Mutations in an antibody Fv designed against a DUF4279 domain-containing protein

The target is a DUF4279 domain-containing protein from Rhodanobacteraceae.

Target sequence (residues unprefixed): MALFKNSRATIRVMGNSLRPEEVTRLLGYEPTVSQRMGEHIVDPKTGVVRIAKTGMWRLQAEQREPEDLPGQIDELLGKLTGDMRAWATVRETCQIDLFVGLFMSSGNNGLSISPEQLLALGERGIELGLDIYDHSED

Starting Fv (heavy chain H:, light chain L:, each numbered sequentially): VH: EVQLVESGGGLVQPGGSLRLSCAASGYIFGEYATHWVRQAPGKGLEWVGYNLLELDSTNYNEKFKGRFTISSDKSKNTAYLQMNSLRAEDTAVYYCSRRPVPKGLEYWGQGTLVTVSS VL: DIQMTQSPSSLSASVGDRVTITCRASQAINRKLAWYQQKPGKAPKLLIYSASSLNTGVPSRFSGSGSGTDFTLTISSLQPEDFATYYCQETFTDSFTFGQGTKVEIK

Computed backbone of the complex, before any changes:
Amino acid sequence: MALFKNSRATIRVMGNSLRPEEVTRLLGYEPTVSQRMGEHIVDPKTGVVRIAKTGMWRLQAEQREPEDLPGQIDELLGKLTGDMRAWATVRETCQIDLFVGLFMSSGNNGLSISPEQLLALGERGIELGLDIYDHSED
Amino acid sequence: EVQLVESGGGLVQPGGSLRLSCAASGYIFGEYATHWVRQAPGKGLEWVGYNLLELDSTNYNEKFKGRFTISSDKSKNTAYLQMNSLRAEDTAVYYCSRRPVPKGLEYWGQGTLVTVSS
Amino acid sequence: DIQMTQSPSSLSASVGDRVTITCRASQAINRKLAWYQQKPGKAPKLLIYSASSLNTGVPSRFSGSGSGTDFTLTISSLQPEDFATYYCQETFTDSFTFGQGTKVEIK
Repeated sequence: MALFKNSRATIRVMGNSLRPEEVTRLLGYEPTVSQRMGEHIVDPKTGVVRIAKTGMWRLQAEQREPEDLPGQIDELLGKLTGDMRAWATVRETCQIDLFVGLFMSSGNNGLSISPEQLLALGERGIELGLDIYDHSED
Repeated sequence: EVQLVESGGGLVQPGGSLRLSCAASGYIFGEYATHWVRQAPGKGLEWVGYNLLELDSTNYNEKFKGRFTISSDKSKNTAYLQMNSLRAEDTAVYYCSRRPVPKGLEYWGQGTLVTVSS
Repeated sequence: DIQMTQSPSSLSASVGDRVTITCRASQAINRKLAWYQQKPGKAPKLLIYSASSLNTGVPSRFSGSGSGTDFTLTISSLQPEDFATYYCQETFTDSFTFGQGTKVEIK
């Protein structure tokens, strides 16, 4: 299988009543970006103010080129708590996923995720979301 | 054993106030959201709101926002539903409930009846 | 907020019948859907969670299916004890919205 050109991986916690500081306390690491529902957010490119439709807490792994999703999973989970009760508490009112961007290098690319990493995501209740981009995009 | 027991229901006049209690046992109270759900006589289930102490998180059905307040006392393992400006349509059985993630609401109290009538 | 619409509002069926109840969400809810059974004078009982996962102790004649916005609860062979009202509930948002309910009556 040919490797993807690169990969991006982000753990996202989403919920209307999400308080970023409490998620940070339970998960044990500062987010890359966070917001509360109803927060005024200024688009840095246009200056347009929007109102956040939901709470969001995001931790982005370092982008990898060529693709290294397994390394990004280890990076993210290694920063965050191993206490399964904390993950369960966050899931009481929030949805959690690992949002993965995969950029194709050819007409056929593939990757593998180990059983151990699949279990680690699953026991934390982290949903795997894949967003795959055609290699015709630069 | 997980148990939830509601109390504080009764007869109240329109415009009045009432505080319901939900005594919880058999689990670490602050780690789980306590939900309030009501059911008017002959009607369906209606989600009222929750409080989750560990995340300092509370949310309400928009219908009740401003009149109902959900809170908890960790030292007593008790959730509260404070209802103000009560109306006849608030007459219902009020339940507290808890869901063990990823399930739905699995644990329920037996409910407490609130009657709003002149 | 999200809206949950059940159909039918009521139905009559005989013991042994296959019963199907539908629930539609106003937006996709990523299979985060629960089904409940409620008998008169009792608290609701959780039957199904995550659209299709059977809760502990629930008979195998109950099943759930669906994805996106459209979900179904099926009772494969109706029993006398299944005479009840059934509710769906989304567990995707933190508003936890119920459907309006479906009453199943024995003909």

All structures and binding outcomes here are predicted, not measured.

With H:R99L + H:V101N + L:F92Q, the binder likely ranks far below the running best, the starting Fv. In that design, H:Arg99 in CDR-H3 hydrogen-bonds to the backbone of Arg91 and Glu92, H:Val101 packs against the same helical residues, and L:Phe92 in CDR-L3 lies against Gln95. The mutant has no reliable pose. Leucine cannot replace arginine's side-chain hydrogen bonds, a plausible cost that is not separable from the other changes.

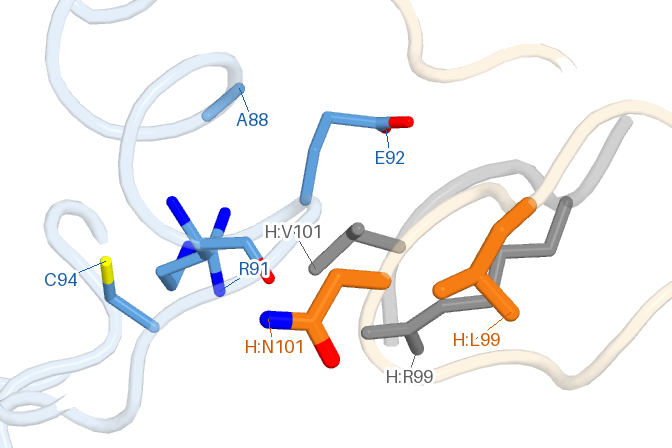
H:V101N and H:R99L overlaid on the earlier pose near Arg91 and Glu92, with old side chains gray, new ones orange and target residues blue. Dashes in these pictures mark polar contacts in a single prediction; the text counts only contacts that most of the models share.

H:E54D + H:S57G + H:V101F is expected to weaken binding greatly. In CDR-H2, H:Glu54 forms a salt bridge with Arg25 and H:Ser57 hydrogen-bonds to the Ser17 backbone. The mutant cannot be placed with confidence. Aspartate may be too short for the bridge, glycine lacks the hydroxyl, and phenylalanine may crowd the helix where H:Val101 fits.

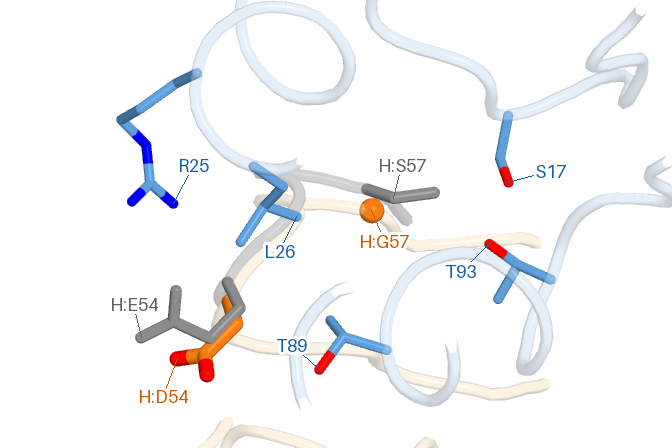
H:E54D and H:S57G with Ser17, Arg25 and Thr89.

The binder bearing H:S57A + L:D94S falls far short of the running best in prediction, with no dependable pose. Both original residues hydrogen-bond to Ser17 in a target loop, and L:Asp94 in CDR-L3 also packs against Asn16 and Thr93. Changing both may loosen the hold on this loop from two sides.

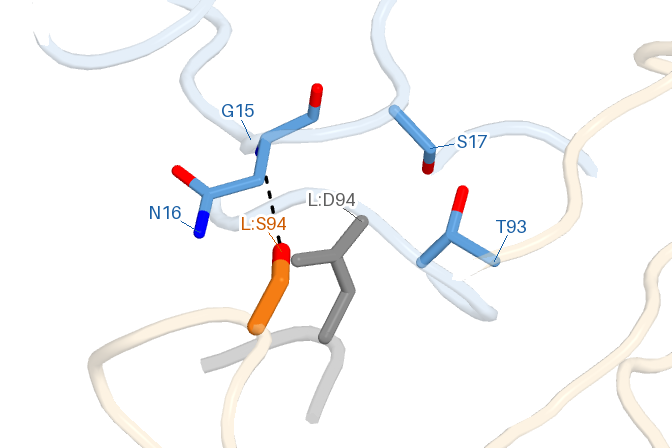
L:D94S with Asn16, Ser17 and Thr93.

With H:L52N + L:F96Y, the binder likely ranks far below the running best. H:Leu52 in CDR-H2 rests on Thr89 and Glu92, whereas L:Phe96 in CDR-L3 only grazes Glu92. No convincing complex emerges. Polar asparagine may pack poorly on the helix, though the added tyrosine hydroxyl could also interfere.

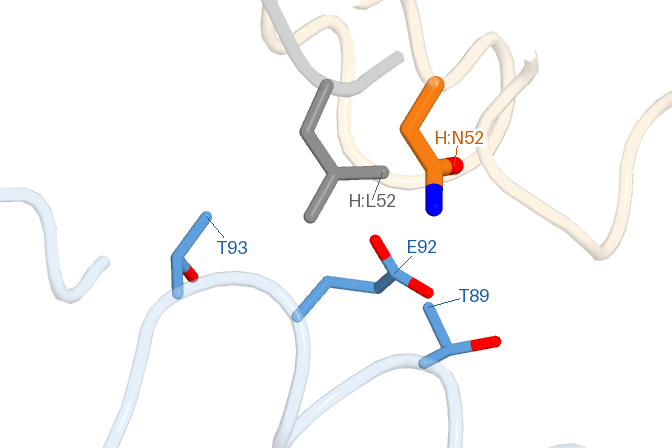
H:L52N with Thr89, Glu92 and Thr93.

H:E31Y + H:D56V is expected to improve binding, and this mutant becomes the running best. H:Tyr31 in CDR-H1 packs against Arg85 in place of the glutamate's salt bridge and keeps the backbone hydrogen bond to Thr89. H:Val56 in CDR-H2 gives up a salt bridge with Arg19 but retains the backbone bond to it and the packing on Arg19 and Glu22. Nearby, H:Leu55 loses contact with Val23. These contacts do not readily explain the gain, although removing a negative charge beside Glu22 may help.

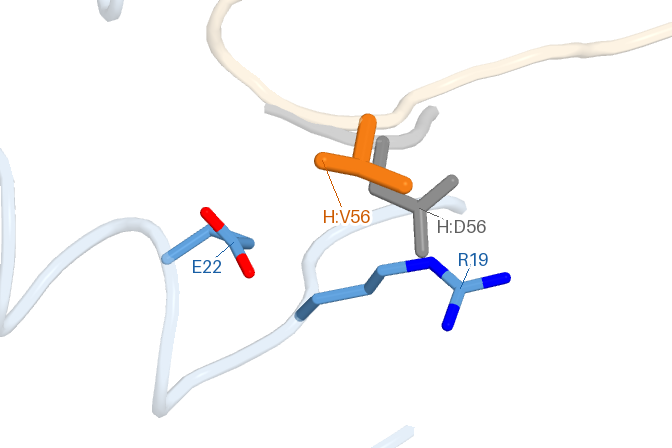
H:D56V with Arg19 and Glu22.

The binder bearing H:Y31E + H:Y32K + H:S57M outperforms the running best in prediction and replaces it. The restored H:Glu31 keeps the backbone bond to Thr89, without the tyrosine's contact with Arg85. H:Lys32 packs against Glu92 as H:Tyr32 did, now with a complementary charge. H:Ser57 had come to sit only loosely against the target, whereas H:Met57 reaches Ser17, Leu18, Thr93 and Cys94, and H:Leu52 gains contact with Thr93. Filling the space between the target's loop and helix is a plausible benefit, but no mutant isolates it.

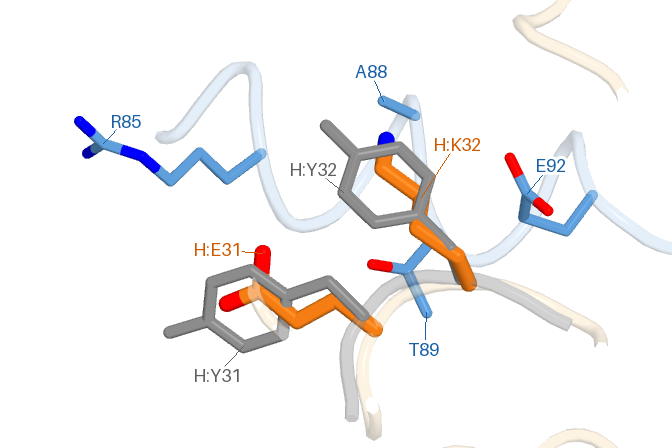
H:Y31E and H:Y32K with Arg85, Thr89 and Glu92.

With H:A33I + H:L55Q, the binder likely ranks far below the running best and lacks a credible pose. H:Ala33 in CDR-H1 bonds to Glu92 through its backbone, a close approach that isoleucine may obstruct. H:Leu55 packs against Glu22, Leu26, Thr89 and Val90, a partly hydrophobic patch between helices that probably suits glutamine less well.

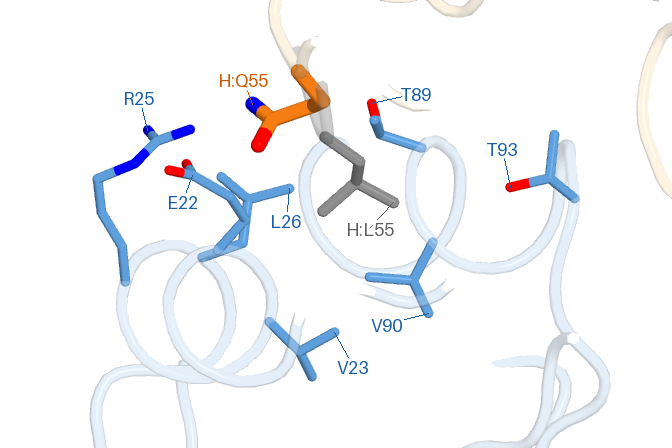
H:L55Q overlaid on the earlier pose near Glu22, Leu26, Thr89 and Val90.

H:M57Y + L:D94Q is expected to weaken binding sharply, and the complex is not confidently modelled. A rigid ring may not fit where flexible H:Met57 lies between Leu18 and Thr93. Glutamine, longer and uncharged, may also fail to reproduce the hydrogen bond from L:Asp94 to Ser17.

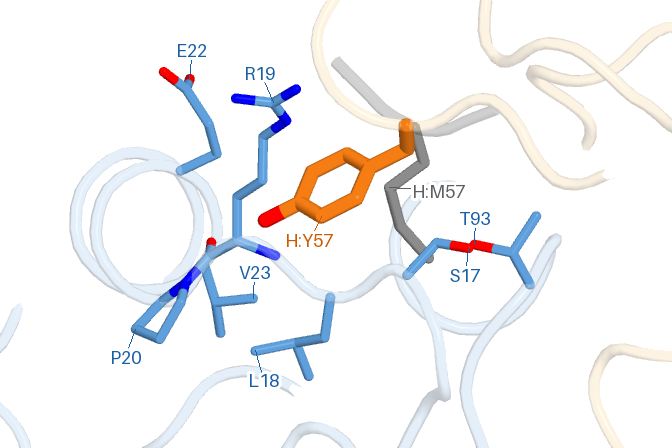
H:M57Y overlaid on the earlier pose near Ser17, Leu18 and Thr93.

The binder bearing H:Y50E + H:R99L is predicted to underperform the running best by a wide margin. H:Tyr50 in CDR-H2 packs against Thr93, and H:Arg99 hydrogen-bonds to the Glu92 backbone. The mutant has no settled pose. Adding a carboxylate and removing a positive charge near acidic Glu92 could both be unfavorable.

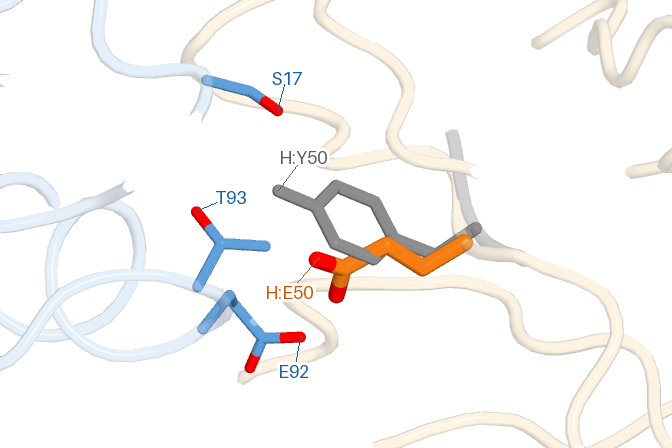
H:Y50E overlaid on the earlier pose near Ser17, Glu92 and Thr93.

With H:Y50P + L:D94Q, the binder likely ranks far below the running best, again without a trustworthy pose. The mutations replace the tyrosine that rests on Thr93 and the aspartate that bonds to Ser17. Proline may additionally distort the strand leading into CDR-H2.

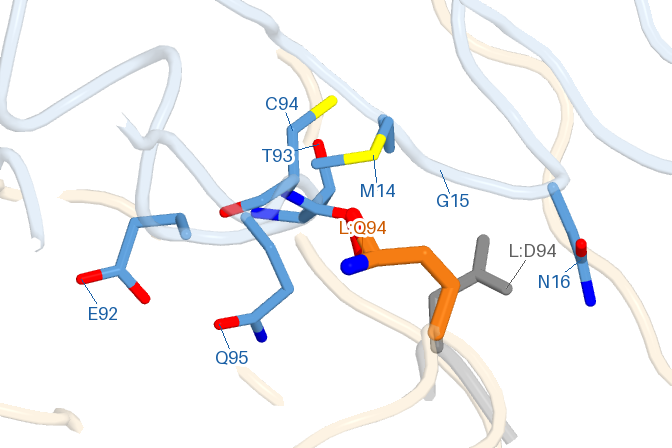
L:D94Q with Asn16, Thr93 and Gln95.

H:G30S + L:F92T is expected to improve binding, and both mutations are carried forward in the new running best. Neither glycine nor serine at H:30 in CDR-H1 makes a lasting target contact. L:Thr92 keeps the backbone hydrogen bond to Gln95 but loses the ring's packing. L:Lys32 in CDR-L1 now hydrogen-bonds to and packs against Gln95, and L:Thr93 bonds to the backbone of target Thr93. The bonds from L:Thr91 to Gln95 and from L:Asp94 to Ser17 disappear. The smaller side chain may let the light chain settle more favorably around Gln95, though an indirect effect of H:Ser30 remains possible.

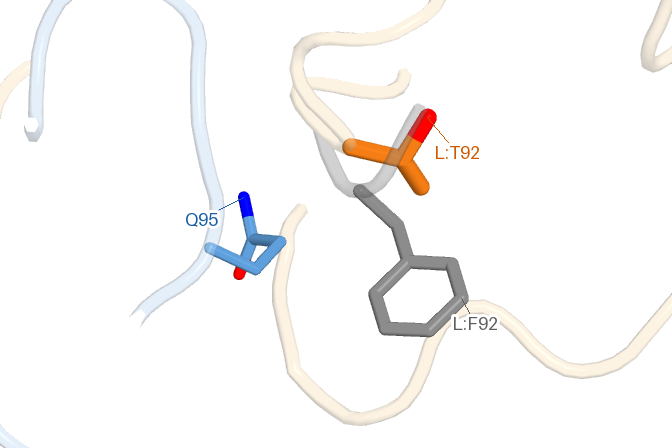
L:F92T with Gln95.

The binder bearing H:K32H + H:Y50T performs like the running best in prediction and is not carried forward. H:His32 retains the packing on Glu92 and adds a hydrogen bond, while H:Thr50 only brushes Thr93, which the tyrosine packed against. Also lost are the contacts of H:Leu52 with Glu92, H:Leu55 with Thr89, and H:Arg99 with the Arg91 backbone. Gains and losses may cancel, and the ring at H:50 appears dispensable in this pairing.

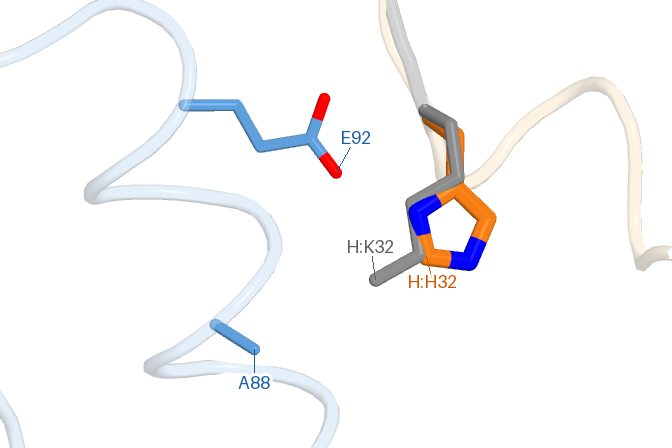
H:K32H with Ala88 and Glu92.

With H:A33N + L:D94Q, the binder likely ranks far below the running best and cannot be reliably positioned. L:Asp94 by now packs against Asn16 and hydrogen-bonds to its backbone, while H:Ala33 still bonds to Glu92. Both replacements are larger and may disturb these close contacts.

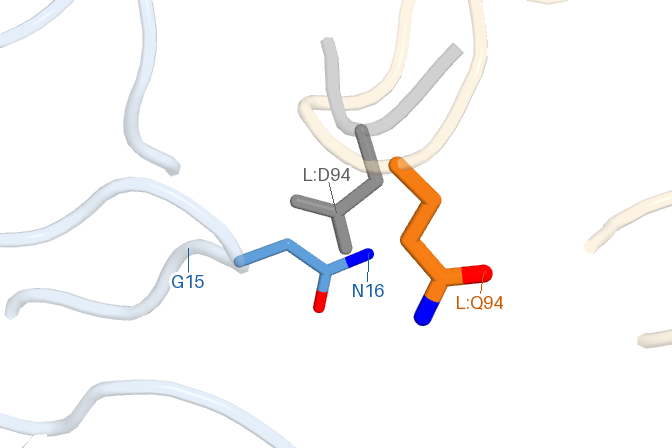
L:D94Q with Gly15 and Asn16.

H:K32E + H:A33F is expected to weaken binding severely, leaving no well-defined complex. Both original residues contact Glu92. Glutamate at H:32 would place like charges together, and phenylalanine at H:33 may block the backbone hydrogen bond.

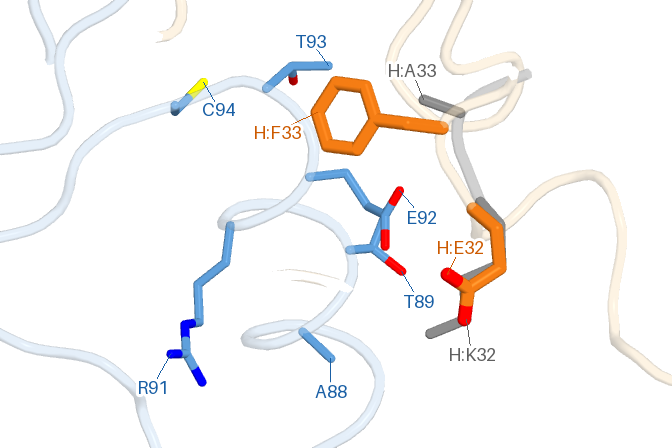
H:A33F and H:K32E overlaid on the earlier pose near Thr89, Glu92 and Thr93.

The best design overall carries H:G30S + H:Y32K + H:D56V + H:S57M + L:F92T. It is predicted to bind far better than the starting Fv, with a confidently modelled interface.

Final Fv: VH: EVQLVESGGGLVQPGGSLRLSCAASGYIFSEKATHWVRQAPGKGLEWVGYNLLELVMTNYNEKFKGRFTISSDKSKNTAYLQMNSLRAEDTAVYYCSRRPVPKGLEYWGQGTLVTVSS VL: DIQMTQSPSSLSASVGDRVTITCRASQAINRKLAWYQQKPGKAPKLLIYSASSLNTGVPSRFSGSGSGTDFTLTISSLQPEDFATYYCQETTTDSFTFGQGTKVEIK

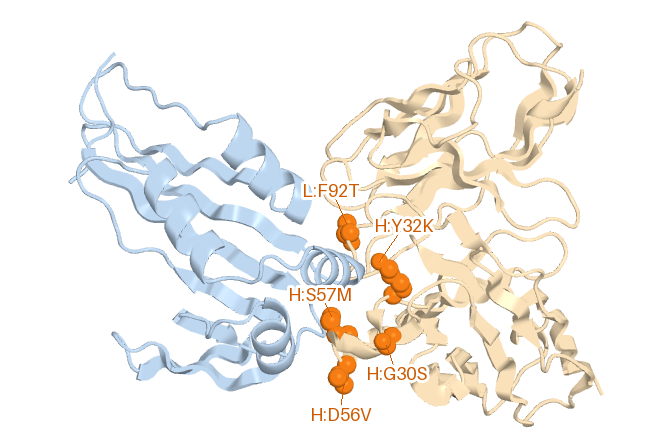
The final complex, with the target pale blue, the binder pale orange and side chains that differ from the start as orange spheres.

The predictions favor a binder that grips the helix around Thr89 to Thr93, the Asn16 to Arg19 loop, the helix bearing Arg25, and Gln95. Hydrophobic side chains suit CDR-H2: H:Leu52 on the first of these helices, H:Leu55 between the helices, H:Val56 beside Arg19 and Glu22, and H:Met57 against Leu18 and Cys94. Around Glu92, they favor lysine or histidine at H:32, small H:Ala33, the hydrogen-bonding H:Arg99 and compact H:Val101. H:Glu31 and H:Glu54 pair with Arg85 and Arg25 in the final model, although the H:31 salt bridge appears optional. In the light chain, L:Lys32, L:Thr92 and L:Thr93 engage Gln95, L:Lys32 also pairs with Glu127, and L:Asp94 holds Asn16.

The predictions disfavor mutants that enlarge H:Ala33, replace H:Arg99 or L:Asp94, put polar residues at H:52 or H:55, introduce acids at H:32 or H:50, or place proline at H:50. Because every mutant combines several changes, these preferences are inferences from the combinations tried.